# Nanobody mutations against an RHS repeat protein

The target is an RHS repeat domain-containing protein from Gammaproteobacteria: VNTRYEYDGLGNLTRLVSPDSGTTTFEHDAAGNVIRRTDARGTVTEYRYDALNRLIERHSPSDPSLDVQYRYDLTADGNKGIGRL

The starting nanobody is: QVQLQESGGGLVQAGGSLRLSCAASGTIYSSDLMGWYRQAPGKERELVASISYRGDTDYADSVKGRFTISRDNAKNTVYLQMNSLKPEDTAVYYCAVILISLSSDIPLKRYWGQGTQVTVSS

Co-folded model of the target and the binder:
Amino acid sequence: VNTRYEYDGLGNLTRLVSPDSGTTTFEHDAAGNVIRRTDARGTVTEYRYDALNRLIERHSPSDPSLDVQYRYDLTADGNKGIGRL
Amino acid sequence: QVQLQESGGGLVQAGGSLRLSCAASGTIYSSDLMGWYRQAPGKERELVASISYRGDTDYADSVKGRFTISRDNAKNTVYLQMNSLKPEDTAVYYCAVILISLSSDIPLKRYWGQGTQVTVSS
């Protein structure tokens, strides 16, 4: 029994069907970043990205205490910012 | 960070064969997919073939039976054997790696090679 993979018309991986872990689905933004993952139990994780397509938030709708923010330091190029780590 | 380098493209007569290679640098995990995509002028990029670490393969309907994807996990290299080539196979072929996390901590990430031109003349 093999793992099955499904793709949309742009070739983004949209579905993974594992004999061990069941079905996981992925939704993408226009840039091809994954913005939502739903596992076999129905647990949803959402992802948000900055204009440079860097991950800035992982959100857990069913348990927001698990939310993570990612910051990047922009001061290395002379800017004052909070978007780089 | 994964870097990808394709080779093996070129000009070939219809009915001919080519073998593409793509070597990945950086860490490739057992959950990750490797694959080939193509883009013809004026068309959207499409999946040609993908292969999992364990050897599970998928093919676009248009290439099934003519193309064979394979993977050497020790070398982090993926291959595409293209037989019975048709003019409609003319495109830039891109190697890709899809990093799949087994947990939701890290979203999928896809890395692309620079592309290699395949031209099939009639």
């Amino acid at each position: 029994v093999n793992t099955r993979y499904e793709y949309d018309g742009l070739g983004n991986l949209t579905r993974l069907v594992s004999p061990d872990s069941g079905t996981t689905t992925f939704e993408h933004d226009a840039a091809g970043n994954v913005i939502r993952r739903t596992d076999a139990r129905g647990t949803v994780t959402e992802y948000r990205y900055d204009a440079l397509n860097r991950l800035i938030e992982r959100h857990s709708p069913s348990d927001p205490s698990l939310d993570v923010q990612y910051r990047y330091d922009l001061t290395a190029d002379g800017n004052k910012g909070i978007g780089r780590l | 960070q994964v870097q990808l380098q394709e080779s093996g493209g070129g000009l070939v007569q219809a009915g001919g064969s080519l073998r593409l290679s793509c070597a990945a640098s950086g860490t490739i995990y057992s959950s990750d997919l490797m694959g080939w995509y193509r883009q013809a002028p004026g068309k959207e990029r499409e999946l040609v073939a993908s292969i999992s670490y364990r050897g599970d393969t998928d093919y676009a309907d248009s290439v099934k039976g003519r193309f064979t994807i394979s993977r050497d996990n020790a070398k982090n290299t993926v291959y595409l054997q293209m037989n019975s080539l048709k003019p409609e196979d003319t495109a830039v072929y891109y190697c890709a790696v899809i990093l799949i996390s087994l947990s939701s901590d890290i979203p999928l990430k896809r890395y692309w090679g620079q592309g290699t031109q395949v031209t099939v003349s009639s």

The site spans target strands and loops. The binder's CDR1, CDR2 and framework meet the region around target Tyr5, Tyr7 and Gly11, while CDR3 reaches across target Leu13, Phe26 and Val34 to Tyr47 and Arg58. Numbering runs sequentially along each chain, without an antibody scheme.

All structures and binding effects here are computed, not measured. Each design mutates the best one so far, called the incumbent.

## 1. Asp56→Tyr + Pro107→Leu

CDR2's Asp56 touches target Asn2, and CDR3's Pro107 rests against target Tyr47 and Leu55. What do larger side chains do here?

The predicted loss is large, and no reliable pose emerges. Added bulk or a less constrained CDR3 could be responsible, but the mutations cannot be separated.

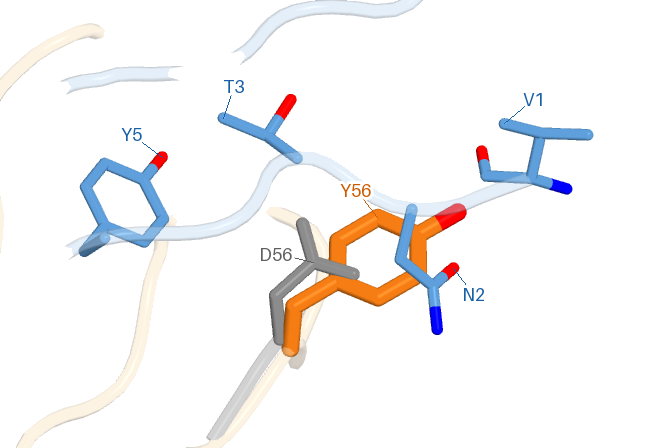
Asp56→Tyr is overlaid on the earlier pose near target Asn2 and Tyr5, with the old side chain gray, the new one orange and target residues blue. Throughout, dashed lines are the polar contacts of just the one model drawn; a bond that most other predictions lack is treated as absent in the text.

## 2. Ile100→Tyr

Ile100 in CDR3 lies against target Leu13 and Leu16. Does an aromatic ring suit these leucines?

The calculation strongly disfavors it and cannot place the binder with confidence. Tyrosine may be too bulky or too polar for this aliphatic patch.

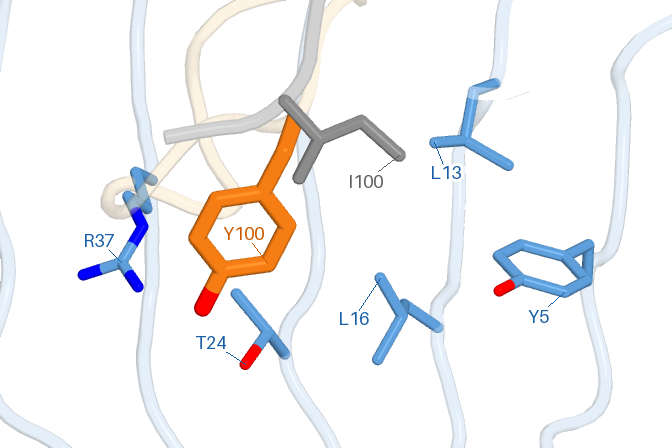
Ile100→Tyr is overlaid on the earlier pose beside target Leu13 and Leu16.

## 3. Ser104→Gly + Asp105→Glu

In CDR3, Ser104 touches target Arg37 and hydrogen-bonds to Thr45 and, through its backbone, Tyr47. Its neighbor Asp105 forms a salt bridge with target Arg58. What follows from shortening one and lengthening the other?

Binding is predicted to be severely impaired, and the pose is uncertain. Glycine may loosen the loop, or glutamate may put the charge in the wrong place.

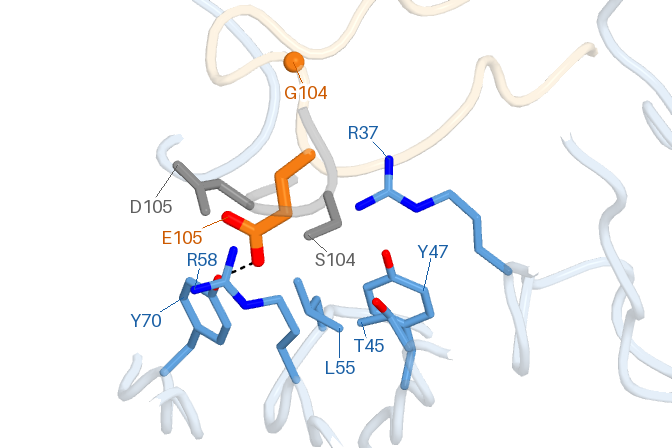
Ser104→Gly + Asp105→Glu appear with target Arg37, Thr45, Tyr47 and Arg58.

## 4. Asp58→Asn

CDR2's Asp58 only grazes target Tyr5 and Tyr7. Does exchanging its acid for an amide matter?

The result is a predicted gain, and this design becomes the incumbent. Asn58 hydrogen-bonds to the backbone of target Tyr5 and settles against Tyr7, where binder Ser50 also gains packing. The likely advantage is that a neutral amide can donate a hydrogen bond and is easier to bury than a carboxylate.

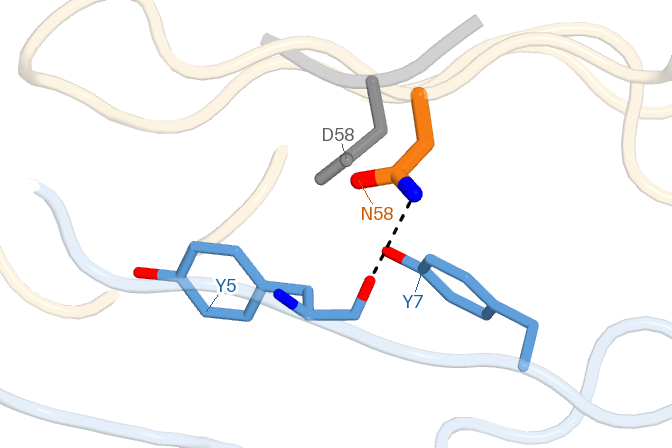
Asp58→Asn is shown beside target Tyr5 and Tyr7.

## 5. Ser52→Leu + Pro107→Arg

CDR2's Ser52 meets target Tyr5, while Pro107 contacts target Tyr47 and Leu55. Is there room for longer residues?

By the model, this design is far less likely to bind, and its placement is unresolved. Leucine could crowd target Tyr5, or arginine could bring charge into a largely nonpolar contact.

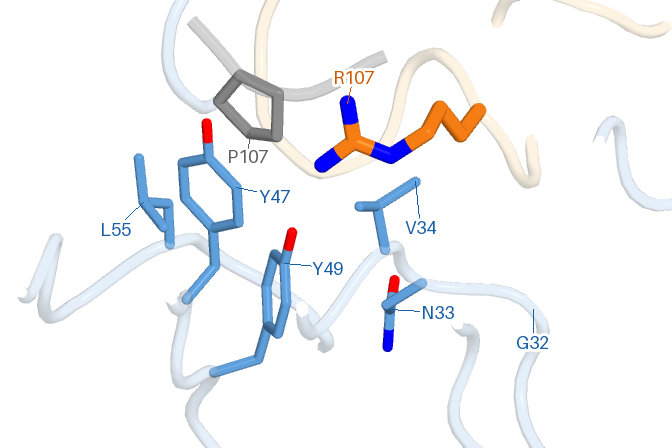
Pro107→Arg is overlaid on the earlier pose near target Val34, Tyr47 and Leu55.

## 6. Ile100→Lys + Leu108→Ile

Ile100 covers target Leu13 and Leu16, and CDR3's Leu108 covers target Leu13, Phe26 and Val34. How does this patch respond to a charge and altered branching?

A large predicted loss follows, with no dependable pose. Burying lysine among leucines is a plausible cause, though isoleucine's shape may contribute.

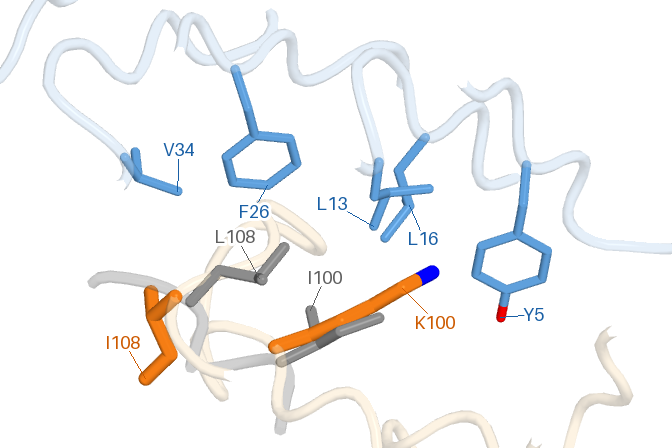
Ile100→Lys + Leu108→Ile are overlaid on the earlier pose with target Leu13, Leu16, Phe26 and Val34.

## 7. Leu99→Ile + Pro107→Gly

CDR3's Leu99 leans on target Arg84, and Pro107 on target Tyr47 and Leu55. What happens when the branch moves and the ring goes?

The pair is predicted to impair binding. Ile99 has no lasting contact, while Gly107 trades packing for backbone hydrogen bonds to target Arg37 and Tyr47. Those bonds may not repay the lost nonpolar contact and rigidity.

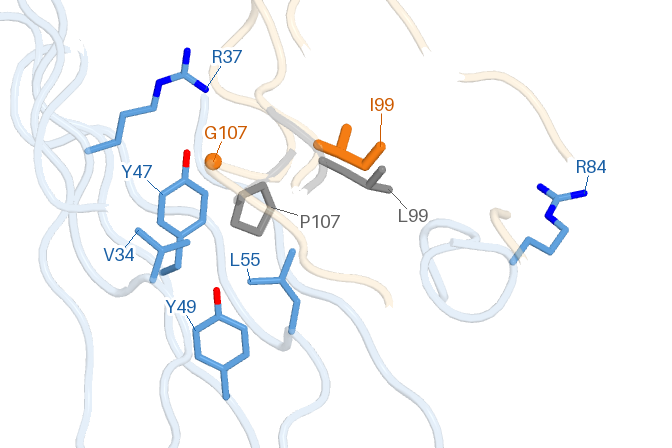
Leu99→Ile + Pro107→Gly appear with target Arg37, Tyr47, Leu55 and Arg84.

## 8. Ile98→Trp

Ile98, early in CDR3, only brushes target Tyr7. Would a larger ring make more of this contact?

The model makes binding much less likely and finds no convincing pose. A light contact need not mean spare room, and tryptophan may crowd the interface or the binder's own loop.

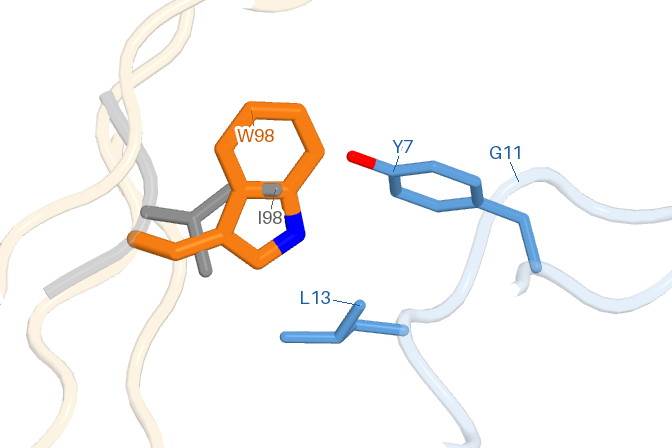
Ile98→Trp is drawn with target Tyr7, Gly11 and Leu13.

## 9. Asp56→Gln + Pro107→Ile

Asp56 sits against target Asn2, and Pro107 against target Tyr47 and Leu55. Can an amide and a branched hydrocarbon take their places?

This combination is heavily disfavored, with no clear computed pose. Every design replacing Pro107 so far has lost ground, which suggests its ring matters, although each carries another mutation.

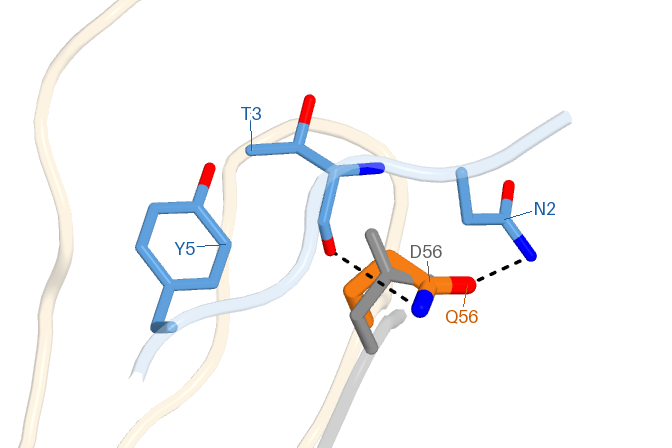
Asp56→Gln is shown near target Asn2, Thr3 and Tyr5.

## 10. Arg54→Phe + Asp56→Trp

In CDR2, Arg54 skims target Val1, and Asp56 contacts target Asn2. Do aromatics suit this end of the site?

They bring a large predicted loss. Trp56 still meets target Asn2, but Phe54 finds no stable partner and the binder shifts. Asn58 loses its contacts and Ser50 its packing on target Tyr7, so the bulk probably displaces CDR2.

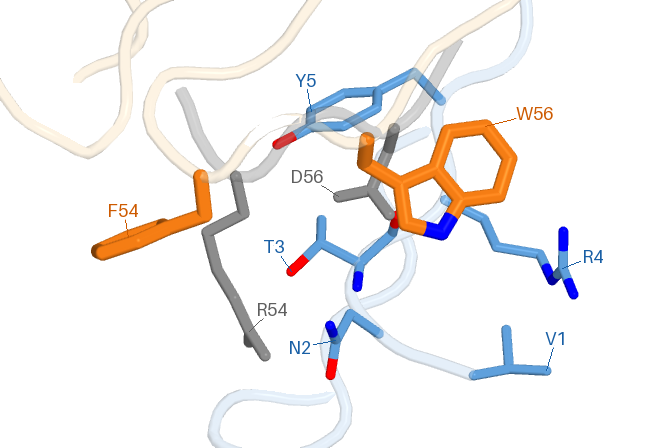
Arg54→Phe + Asp56→Trp appear beside target Val1 through Tyr5.

## 11. Arg54→Gly + Leu99→Lys

Arg54 hardly reaches target Val1, while Leu99 touches target Arg84. How much depends on these side chains?

Predicted binding is about unchanged, and the incumbent stays. Neither new residue holds a contact, and binder Ser104 loses its hydrogen bond to target Thr45. These interactions appear dispensable.

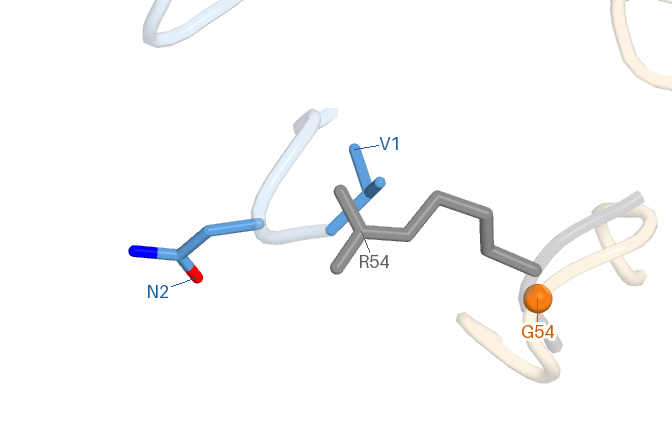
Arg54→Gly is drawn with target Val1 and Asn2.

## 12. Leu102→Arg + Leu108→Pro

CDR3's Leu102 grazes target Arg37, while Leu108 lies on target Leu13, Phe26 and Val34. What do a charge and another proline do to the loop?

The calculation favors this design, making it the incumbent. Arg102 still only grazes target Arg37, and Pro108 keeps target Phe26 and Val34 but not Leu13. Pro107 now reaches target Val34, while Ser104 loses its bond to target Thr45. Consecutive prolines may stiffen a well-fitting shape, though neither mutation is tested alone.

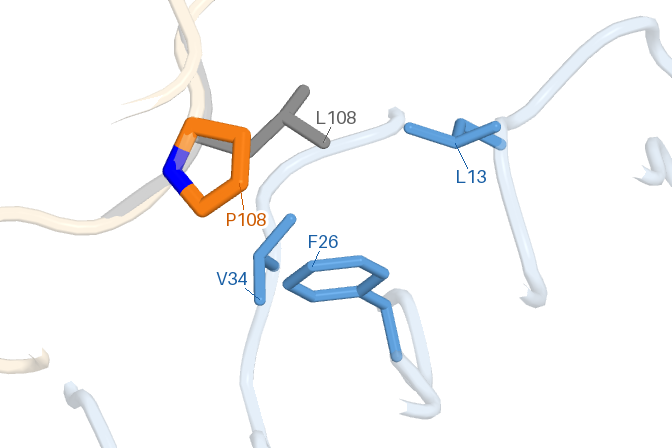
Leu108→Pro is shown against target Leu13, Phe26 and Val34.

## 13. Asn58→Leu + Pro107→Trp

Asn58 bonds to the target's Tyr5 backbone and touches Tyr7; Pro107 nestles among target Val34, Tyr47 and Leu55. Does more hydrophobic surface help?

Predicted binding falls sharply, leaving no trustworthy pose. Leucine cannot make the amide's hydrogen bond, and tryptophan probably overfills the space around proline.

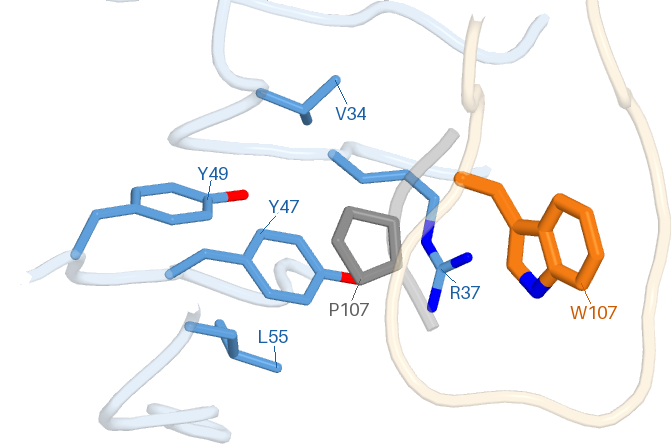
Pro107→Trp appears among target Val34, Tyr47 and Leu55.

## 14. Ile106→Phe

CDR3's Ile106 makes only glancing contact with target Tyr47. What does phenylalanine's longer reach offer?

The calculation is essentially indifferent, so the incumbent remains. Phe106 does pack against target Tyr70 and Leu85, and the contacts do not explain why no gain follows.

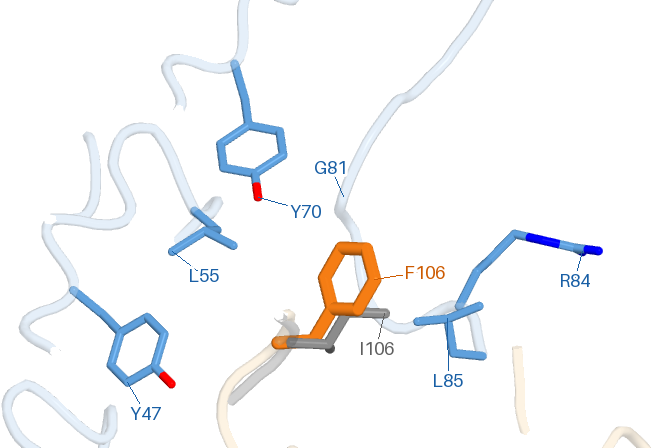
Ile106→Phe is drawn with target Tyr47, Tyr70 and Leu85.

## 15. Ile100→Met + Arg110→Tyr

Ile100 touches target Leu13 and Leu16, and CDR3's Arg110 hydrogen-bonds to the target's Asn12 and Gly11 backbone. How do the replacements compare?

They come out about level in the model and are not kept. Met100 contacts target Leu13 and Phe26. Tyr110 hydrogen-bonds to the target's Leu13 backbone and to His28, against which it also packs. New interactions seem to offset the old, with flexible, nonpolar methionine suiting the patch.

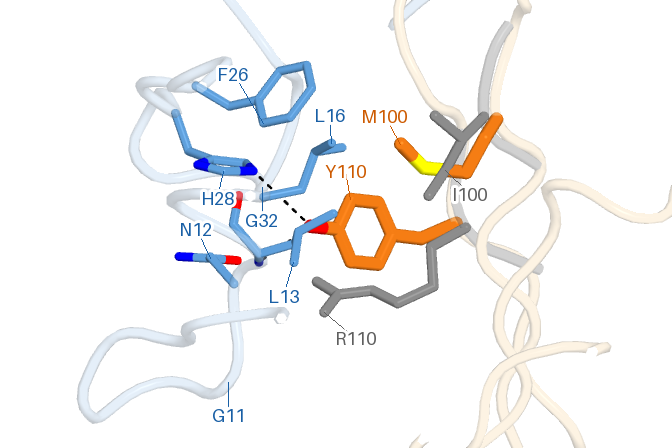
Ile100→Met + Arg110→Tyr appear with target Asn12, Leu13, Phe26 and His28.

## 16. Asn58→Leu + Ser104→Glu

Asn58 engages target Tyr5 and Tyr7, and Ser104 meets target Arg37, Thr45 and Tyr47. What comes of a hydrocarbon by the tyrosines and an acid by the arginine?

The design is less likely to bind, by the model. Leu58 keeps target Tyr7 but lacks the bond to Tyr5. Glu104 retains target Arg37 and Tyr47, loses Thr45 and forms no salt bridge. Either missing contact could explain the loss.

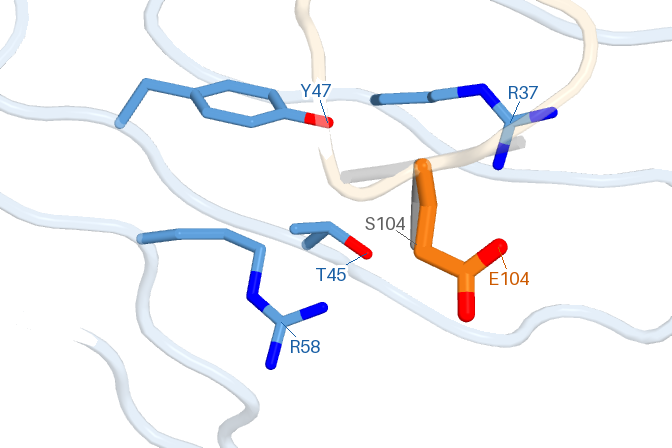
Ser104→Glu is shown near target Arg37, Thr45 and Tyr47.

## 17. Arg110→Tyr

Arg110 bonds to target Gly11 and Asn12. What does tyrosine do here on its own?

There is no appreciable predicted change, and arginine stays. Tyr110 again engages the target's Leu13 backbone and His28, apparently an even trade. Comparison with design 15 suggests that Met100 is also roughly neutral.

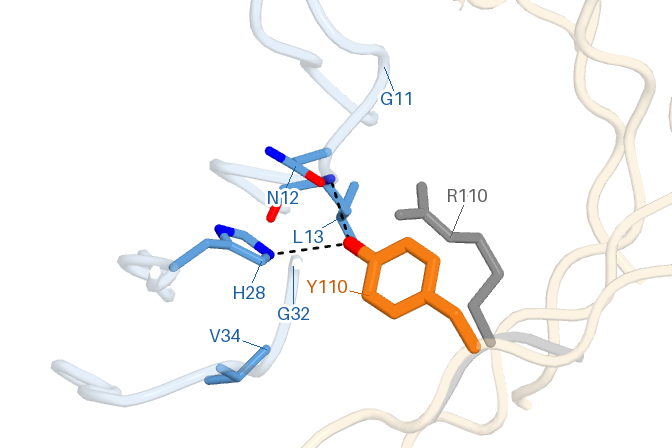
Arg110→Tyr is drawn with target Gly11, Asn12, Leu13 and His28.

## 18. Ser52→Ile + Ser104→Thr

Ser52 touches target Tyr5, and Ser104 sits by target Arg37, Thr45 and Tyr47. Can these positions take branched side chains?

The calculation gives a large loss. Both replacements keep their local contacts, but Asn58 loses target Tyr5 and Tyr7, and Ser50 stops packing against the latter. Since the damage lies in CDR2, Ile52 is the likelier cause, though it is not isolated.

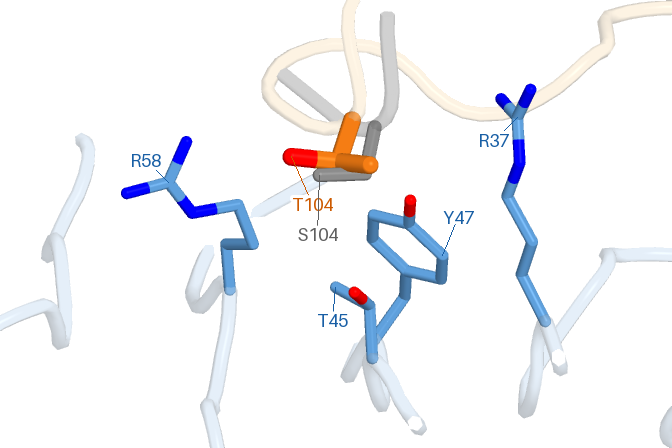
Ser104→Thr appears beside target Arg37, Thr45 and Tyr47.

## 19. Tyr29→Ser + Leu99→Thr

In the incumbent, neither CDR1's Tyr29 nor CDR3's Leu99 consistently touches the target. Can smaller, polar residues there make a difference?

Together they are predicted to improve binding, and both are kept. Neither makes a lasting contact, but the backbone of binder Arg102 gains a hydrogen bond to target Arg37. An indirect adjustment of the loops is plausible, though the contacts do not show how.

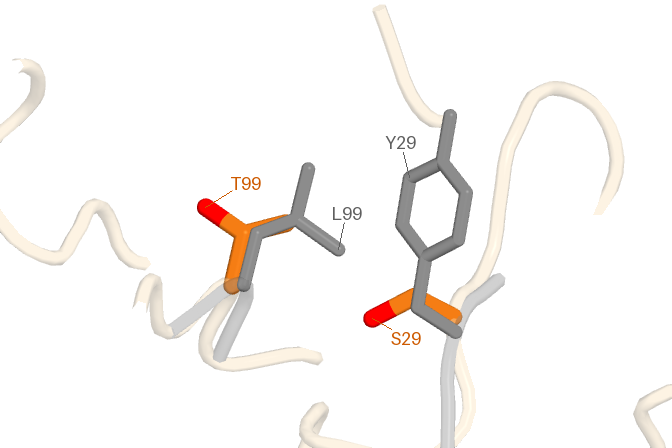
Tyr29→Ser + Leu99→Thr are shown with no target residue near enough to draw.

## What this target wants

Design 19 is the best overall, with a confidently modelled interface and a large predicted gain over the start. It carries Tyr29→Ser + Asp58→Asn + Leu99→Thr + Leu102→Arg + Leu108→Pro.

Its sequence is: QVQLQESGGGLVQAGGSLRLSCAASGTISSSDLMGWYRQAPGKERELVASISYRGDTNYADSVKGRFTISRDNAKNTVYLQMNSLKPEDTAVYYCAVITISRSSDIPPKRYWGQGTQVTVSS

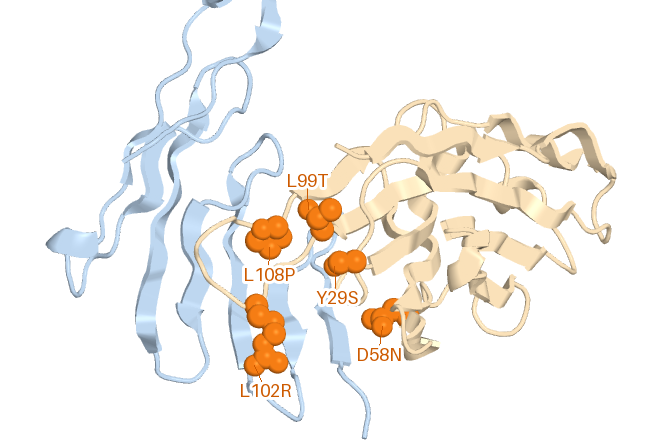
The final complex has the target in pale blue and the binder in pale orange, with mutated side chains as orange spheres.

Against target Tyr5 and Tyr7, the predictions favor a compact CDR2, with small Ser50 and Ser52 and a neutral, hydrogen-bonding Asn58. Binder Leu33, Tyr37, Glu44 and Leu47 add contacts nearby but are never varied.

In CDR3, they favor nonpolar isoleucine or methionine at 100 against target Leu13, and Pro107 with Pro108 across target Phe26, Val34, Tyr47 and Leu55. Polar contacts complete the interface: small Ser104 bonds through its backbone to target Tyr47, Asp105 pairs with target Arg58, and position 110 hydrogen-bonds as either arginine or tyrosine.

The calculation disfavors tryptophan at binder position 98 and tyrosine at 100. Paired mutations also caution, less directly, against bulk at 52 or 56, leucine at 58, charge at 100, and replacing Ser104, Asp105 or Pro107. Extra contact alone, as with Phe106, need not bring a predicted gain.